Q: What surface does this nanobody cover on its target, a putative bacterial nickel-responsive regulator?

Target: MSKLTRISISLEEDLQKQFDQVVEEEGYPTRSEAIKSLIRQRLVQREWIKGNLVAGAITMVFDHHVHEVANKLLSVQHDFVDVIVSTQHVHLDHHNCMETIIVKGKPRRIQRLVSELKSIKGLKHQSLVMTTTGKDIA

Starting nanobody: QVQLQESGGGLVQAGGSLRLSCVASGRISDEDDMVWFRQAPGKERKFVAAIRYDYIAYAESVKGRFTISRDNAKNTVHLQMNSLKPEDTAVYYCHSLNRRRGEKYWGKGTQVTVSS

The predicted pose of the binder on its target:
């Protein structure tokens, strides 16, 4: 069951004005929604620090005709089968593929996977989206 | 739905050879990853070898001794294991990954025992 509580916050006037400007600029419908978003972002950051169960997405761009890159990607991914939920592979053009790996597991294990992927010579780009399974966030 | 069945395990002396086979009962294609994993008693399942199209990868501990191959006409993947060591003793699992759909399948495994 979801229960709402009411809290009161004292802020310096200048800080409150700065916050209201952010609320408007970032398109939040209310101060409450902006505050909830900040709290949830901080909780996700804590999940990635404390070693709890987390989720994420790793996206890479590379030329699939370069066999050394493709072979190394195959090896690294299967070394980490324990954290890989699914993989999507898309041809962007004749020379470029984008591969997205959905991951779930311990933050340190996923970060090790990211580090090993970064070591592959020939990847054109890679990034990690850090998120949550949602289980511990209201 | 894909079902995977491993065969070819057994007992062999160190230095010997075995050939494992994995037969799939559903549609698989060259774009699927076909993978061998192994699990020694009390240890986590570890990557051994993988094939996708003509991309091939091996774990360092087996490179040069093991060879993975695919026979698409028979819907079968093989692992040729040469120069076997007692450290290769494990249950060997066949695994498939369909990257388009994100579907994963595991076989039930076949025991390989290498005696000294």
């Amino acid at each position: 069951m979801s229960k709402l509580t009411r809290i009161s916050i004292s802020l310096e006037e200048d800080l409150q004005k700065q916050f209201d400007q952010v609320v408007e600029e970032e398109g939040y419908p209310t101060r409450s929604e902006a505050i909830k978003s900040l709290i949830r972002q901080r909780l996700v950051q804590r999940e990635w620090i404390k070693g709890n169960l987390v989720a994420g997405a790793i996206t890479m761009v590379f030329d699939h005709h370069v066999h050394e890159v493709a072979n190394k990607l195959l090896s690294v991914q299967h070394d980490f089968v324990d954290v890989i939920v699914s993989t999507q592979h898309v041809h962007l053009d004749h020379h470029n593929c984008m591969e997205t790996i959905i991951v779930k597991g311990k933050p340190r294990r996923i970060q090790r996977l990211v580090s090993e992927l970064k070591s592959i010579k020939g990847l054109k780009h890679q990034s990690l989206v850090m998120t949550t399974t949602g289980k511990d966030i209201a | 739905q894909v079902q995977l069945q491993e065969s070819g395990g057994g007992l062999v002396q160190a230095g010997g050879s075995l050939r494992l086979s994995c037969v799939a009962s559903g549609r698989i294609s060259d774009e699927d990853d076909m993978v061998w994993f192994r699990q020694a008693p009390g240890k986590e399942r570890k990557f051994v070898a993988a094939i996708r199209y003509d991309y091939i990868a091996y774990a360092e501990s087996v490179k040069g001794r093991f060879t993975i191959s695919r026979d698409n006409a028979k819907n079968t993947v093989h692992l040729q294991m040469n120069s076997l060591k007692p450290e290769d003793t494990a249950v060997y699992y066949c695994h498939s990954l369909n990257r388009r759909r994100g579907e994963k399948y595991w076989g039930k495994g076949t025991q390989v025992t290498v005696s000294s």

A: It covers a helical face running from target His67 to Val81, a nearby loop, and the adjoining sheet around Val85 and Thr87. Numbering is sequential along each chain, not by an antibody scheme. All structures and binding effects here are computed, not measured.

Q: The first mutant takes the binder's leucine 97 to tyrosine, in CDR3. What happens?

A: Leu97 only grazes target His78 and Thr87. The mutation is predicted to be advantageous and enters the parent sequence. Tyr97 packs against His78 and Ile84 and hydrogen-bonds to Thr87, though binder Arg99 loses its bond to target Gln77. The larger, polar-tipped ring probably bridges helix and strand.

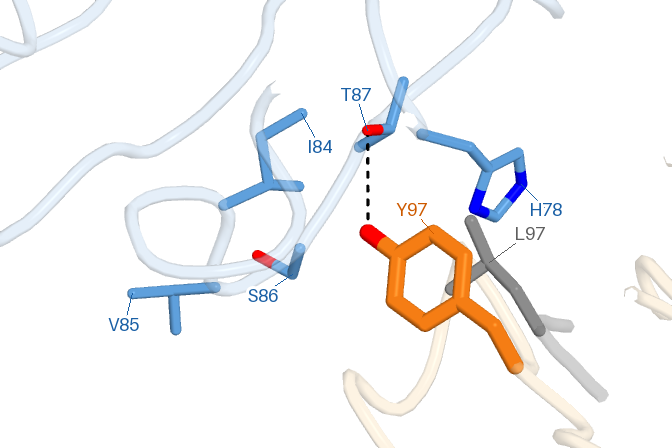
Leucine 97 to tyrosine near target His78 and Ile84 through Thr87, with the old side chain gray, the new one orange and target residues blue. These views use one predicted model apiece and draw its polar contacts as dashes; the description keeps to bonds found in a majority of the models.

Q: What about arginine 52 to serine with glycine 102 to leucine?

A: Arg52, in CDR2, rests on target Leu74, while Gly102, in CDR3, skims Val85 and Ser86. Predicted binding is greatly reduced, and the parent stays. No reliable complex emerges, so contacts cannot explain the loss.

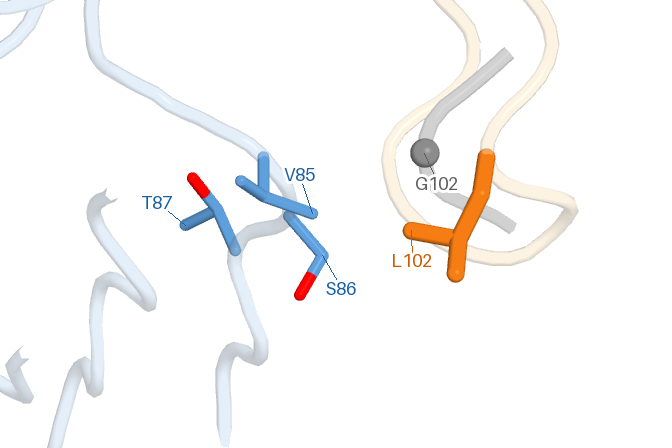
Glycine 102 to leucine beside target Val85, Ser86 and Thr87.

Q: And tyrosine 53 to arginine with aspartate 54 to glutamate, both in CDR2?

A: Tyr53 has no lasting contact, and Asp54 just brushes target His67. Computed binding goes up, so both mutations are kept. Arg53 also stays clear of the target, but Glu54 packs against His67, perhaps through its longer reach. Binder Tyr97 gains contact with target Ser86 and the Thr87 backbone, while binder Arg52 eases off Leu74. Neither mutation can be credited alone.

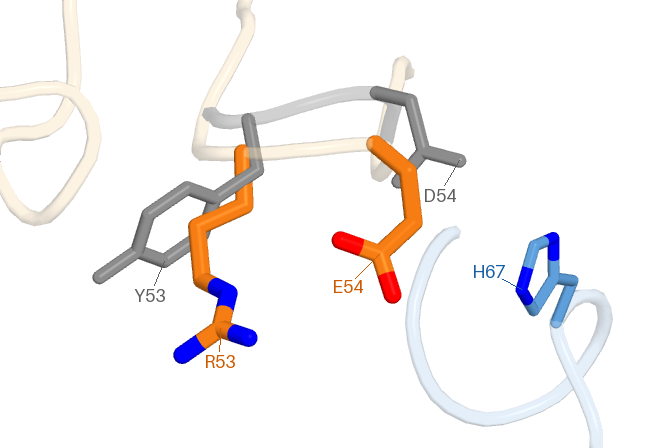
Aspartate 54 to glutamate and tyrosine 53 to arginine, shown with target His67.

Q: How does alanine 57 to aspartate fare alongside arginine 99 to glutamine?

A: Ala57 sits against target Leu74 and Ser75. Binder Arg99 packs on target Thr87, pairs with its backbone and forms a salt bridge with target Glu99. This mutant is far inferior by the score and is dropped. Asp57 hydrogen-bonds to Ser75 but leaves Leu74, and Gln99 holds Thr87 without the salt bridge. Losing that charge pair, or putting an acid near a leucine, could be responsible.

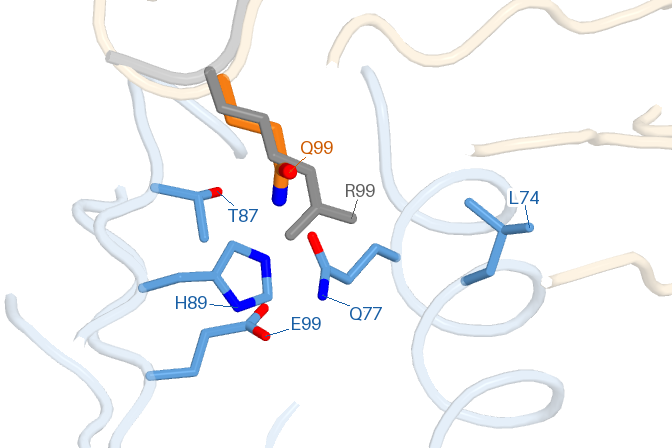
Arginine 99 to glutamine among target Leu74, Gln77, Thr87, His89 and Glu99.

Q: Suppose the mutations are arginine 52 to tyrosine and glycine 102 to arginine?

A: Arg52 now only grazes target Leu74, as Gly102 does Val85 and Ser86. The mutant is much less likely to bind, by the model, so the parent stands. Tyr52 packs on Leu74 and Arg102 on Ser86, but binder Tyr97 loses His78, Ile84 and a hydrogen bond to Thr87. Added bulk may displace CDR3.

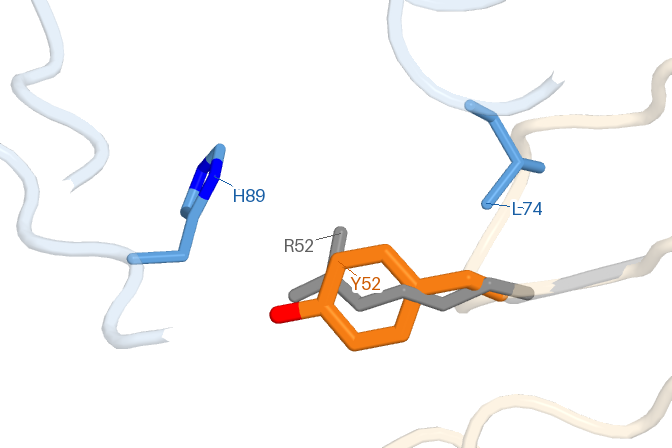
Arginine 52 to tyrosine near target Leu74 and His89.

Q: What does tyrosine 97 to asparagine do alone?

A: Tyr97 touches target His78, Ile84, Ser86 and Thr87, hydrogen-bonding to the last. The mutation is predicted to be severely damaging, and tyrosine stays. Asn97 scarcely reaches His78, and binder Lys104 loses a bond to the target's Val81 backbone. Asparagine is polar but apparently too short to span the gap.

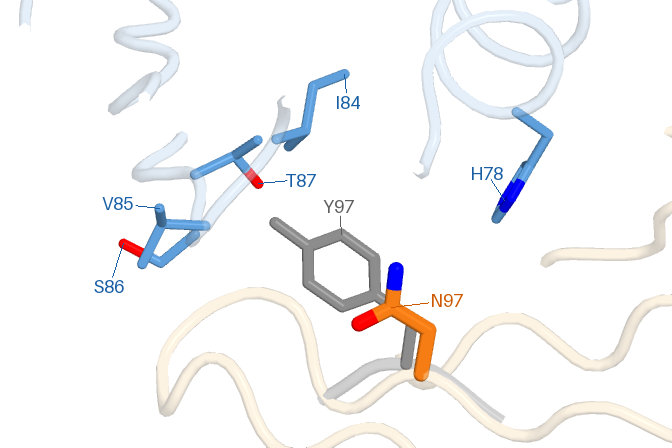
Tyrosine 97 to asparagine beside target His78 and Ile84 through Thr87.

Q: Next come arginine 52 to histidine, isoleucine 56 to lysine and alanine 57 to glycine.

A: Arg52 brushes target Leu74, the Ile56 backbone bonds to Asn71, and Ala57 lies on Leu74 and Ser75. Predicted binding is improved, and all three join the parent sequence. His52 packs on Leu74, Lys56 keeps the backbone bond, and Gly57 makes only faint contact. Binder Ala50 gains target His78, and Tyr97 bonds to the target's Ser86 backbone. The nanobody may settle more snugly, though the individual contributions are unknown.

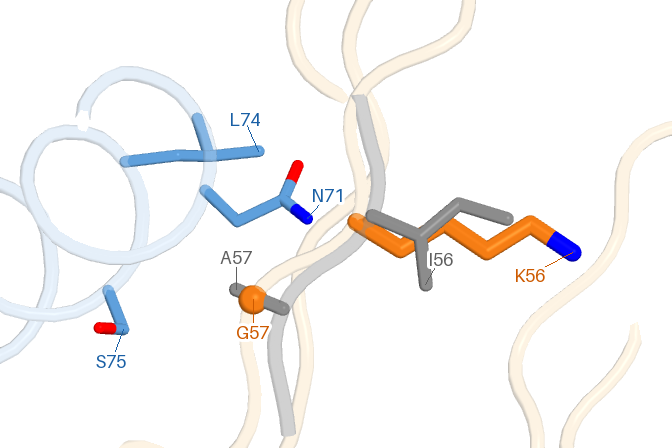
Alanine 57 to glycine and isoleucine 56 to lysine by target Asn71, Leu74 and Ser75.

Q: What follows from aspartate 33 to lysine with glycine 57 to leucine?

A: Asp33, in CDR1, packs against and hydrogen-bonds to target His78, while Gly57 skims Asn71, Leu74 and Ser75. Computed binding goes down sharply, and neither mutation is kept. The model finds no convincing placement. Charge reversal beside His78 or crowding against the helix is plausible, but no contacts confirm either.

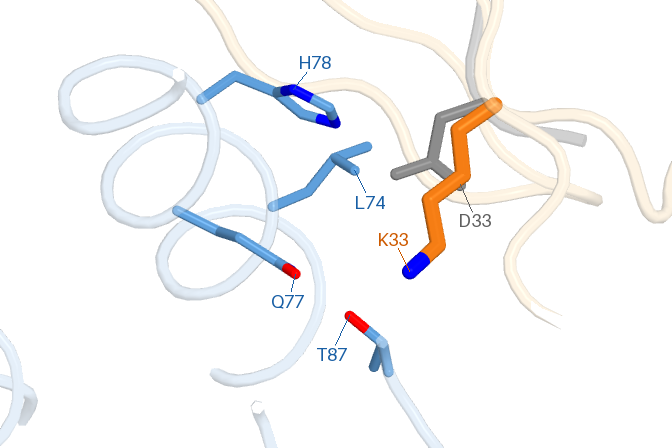
Aspartate 33 to lysine, with the mutant overlaid on the parent's pose, near target Leu74, Gln77, His78 and Thr87.

Q: And tyrosine 58 to asparagine with histidine 95 to serine?

A: Tyr58 lightly touches target Ser75, and His95 lightly touches Val81. The mutant is inferior by the score and is set aside. The Asn58 backbone bonds to Ser75, while Ser95 has no stable contact. Binder Tyr97 shifts from target Ile84 and Ser86 toward Val81, suggesting that one of the replaced residues helps position it.

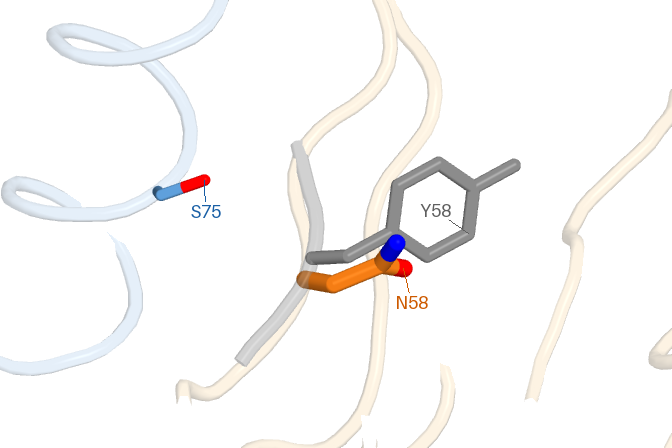
Tyrosine 58 to asparagine next to target Ser75.

Q: What about lysine 104 to tryptophan, in CDR3?

A: Lys104 hydrogen-bonds to the target backbone at Val81 and Ile84. Predicted binding is strongly reduced, so lysine remains. Trp104 packs against both residues without those bonds, and binder Tyr97 loses Ile84 and hydrogen bonds to Ser86 and Thr87. Despite the hydrophobic side chains here, the backbone oxygens seem to favor a slender, charged donor.

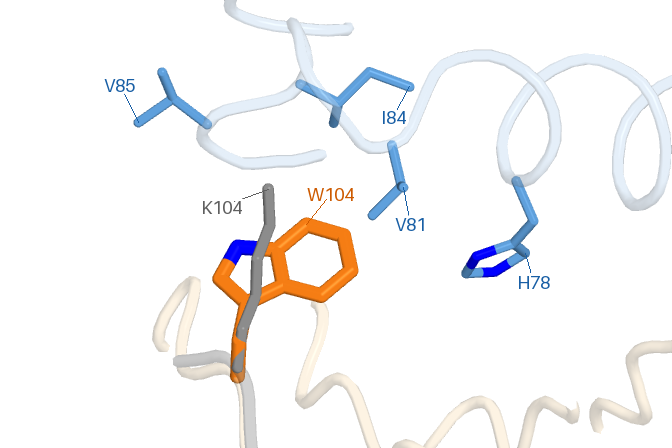
Lysine 104 to tryptophan among target His78, Val81, Ile84 and Val85.

Q: How does aspartate 33 to asparagine compare?

A: Asp33 is the hydrogen-bonding partner packed against target His78. The mutation is predicted to be highly damaging and is discarded. Asn33 keeps both interactions, but binder Tyr97 and Arg99 stop packing on target Thr87, and a hydrogen bond to it passes from Tyr97 to Arg99. With shape nearly conserved, the negative charge probably matters, perhaps strengthening the histidine bond or organizing CDR3.

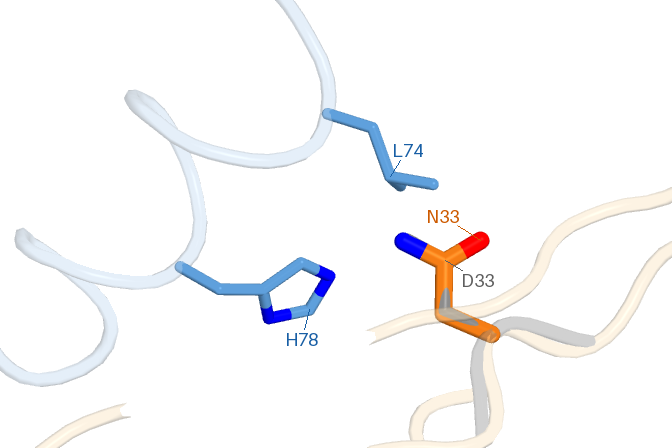
Aspartate 33 to asparagine beside target Leu74 and His78.

Q: Consider valine 35 to alanine, tyrosine 55 to lysine and tyrosine 97 to leucine.

A: Val35 packs on target His78. Tyr55 lies against His67 and Ala70 and bonds to the His64 backbone, while Tyr97 links His78 to the strand. This mutant is less likely to bind, by the model, and the parent holds. Ala35 hardly reaches His78, Lys55 retains only Ala70, and Leu97 only His78. Each loss could contribute.

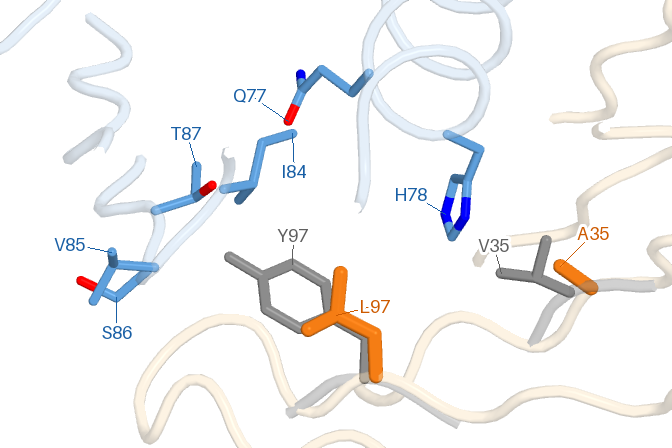
Tyrosine 97 to leucine and valine 35 to alanine near target Gln77, His78 and Ile84 through Thr87.

Q: What of histidine 52 to serine, lysine 56 to isoleucine and tyrosine 97 to phenylalanine?

A: His52 rests on target Leu74, the Lys56 backbone bonds to Asn71, and Tyr97 hydrogen-bonds to Ser86 and Thr87. Computed binding goes down, leaving the parent in place. Ser52 and Ile56 preserve their predecessors' contacts. Phe97 packs on His78, Val81 and Ile84 but leaves Ser86 and Thr87. The missing hydroxyl is a likely cause, though it is not isolated.

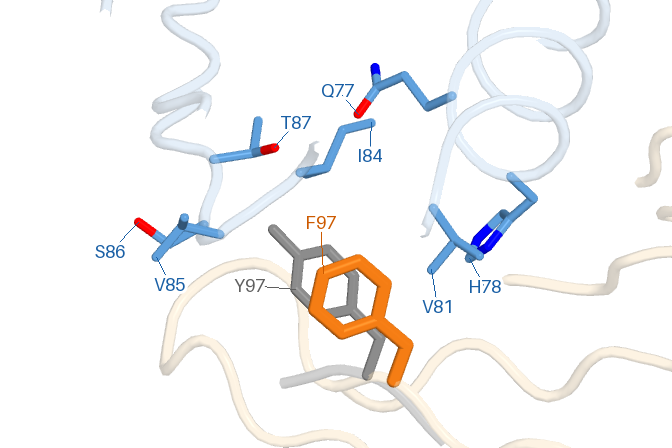
Tyrosine 97 to phenylalanine among target Gln77, His78, Val81 and Ile84 through Thr87.

Q: And lysine 56 to glutamine with arginine 99 to threonine?

A: Lys56 holds target Asn71 through its backbone, and binder Arg99 engages target Thr87 and Glu99. Predicted binding is reduced, so the parent is retained. Gln56 and Thr99 keep the Asn71 and Thr87 contacts. The salt bridge disappears, making it the leading explanation.

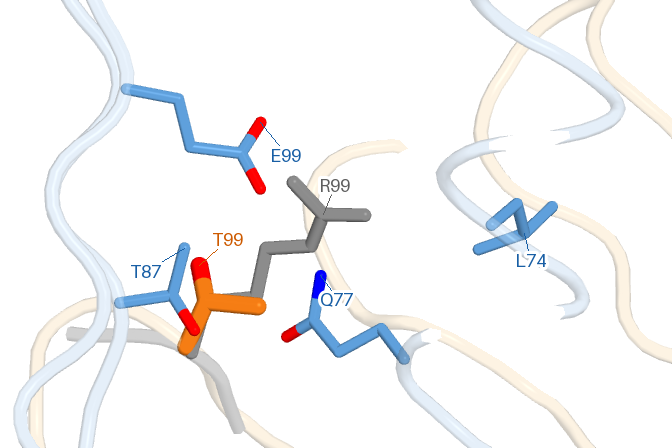
Arginine 99 to threonine near target Leu74, Gln77, Thr87 and Glu99.

Q: What happens with glutamate 54 to asparagine and arginine 99 to tyrosine?

A: Glu54 by now only brushes target His67, while binder Arg99 still holds target Thr87 and Glu99. The mutant is much inferior by the score and is not adopted. No trustworthy arrangement is found, so the cause is uncertain, although tyrosine cannot supply the salt bridge.

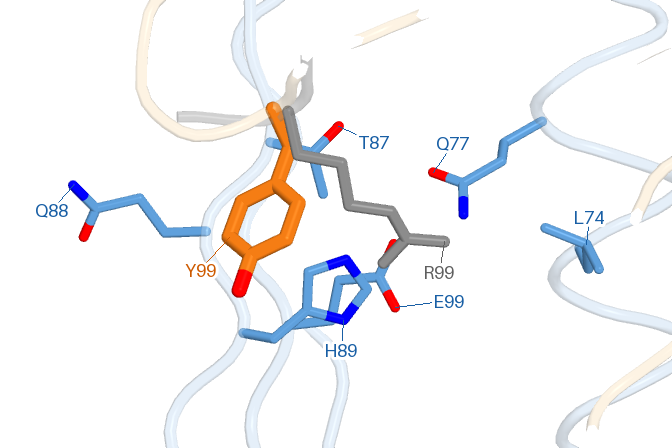
Arginine 99 to tyrosine among target Leu74, Gln77, Thr87, Gln88, His89 and Glu99.

Q: Which design comes out best overall?

A: The one carrying His52, Arg53, Glu54, Lys56, Gly57 and Tyr97. Its predicted binding is greatly improved over the start, and its interface is modelled with confidence.

Final nanobody: QVQLQESGGGLVQAGGSLRLSCVASGRISDEDDMVWFRQAPGKERKFVAAIHREYKGYAESVKGRFTISRDNAKNTVHLQMNSLKPEDTAVYYCHSYNRRRGEKYWGKGTQVTVSS

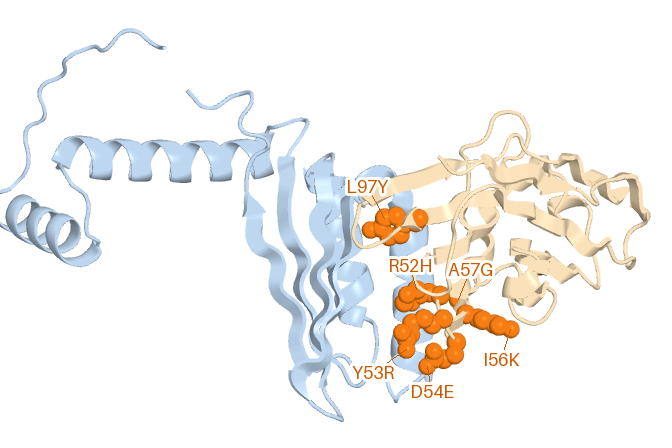
The final complex, with the target pale blue, the binder pale orange and side chains differing from the start as orange spheres.

Q: So what does this target want from a binder?

A: The predictions favor a tyrosine at binder position 97, packing on target His78 and Ile84 and hydrogen-bonding to Ser86 and Thr87. They also favor an aspartate at 33 facing His78, and a lysine at 104 bonding to the target backbone at Val81 and Ile84. Arginine at 99, paired with target Glu99, looks valuable too, though it is only ever changed alongside other residues.

Along the helical face, binder Val35, Phe37, Phe47, Ala50, His52 and Tyr55 supply packing, while position 56 contacts the target through its backbone. Small residues appear to suit 57 and 102, although that evidence comes from combined mutations. The predictions argue against removing the charges at 33, 99 or 104, shortening Tyr97 or dropping its hydroxyl, and adding bulk that pulls it off the target's strand.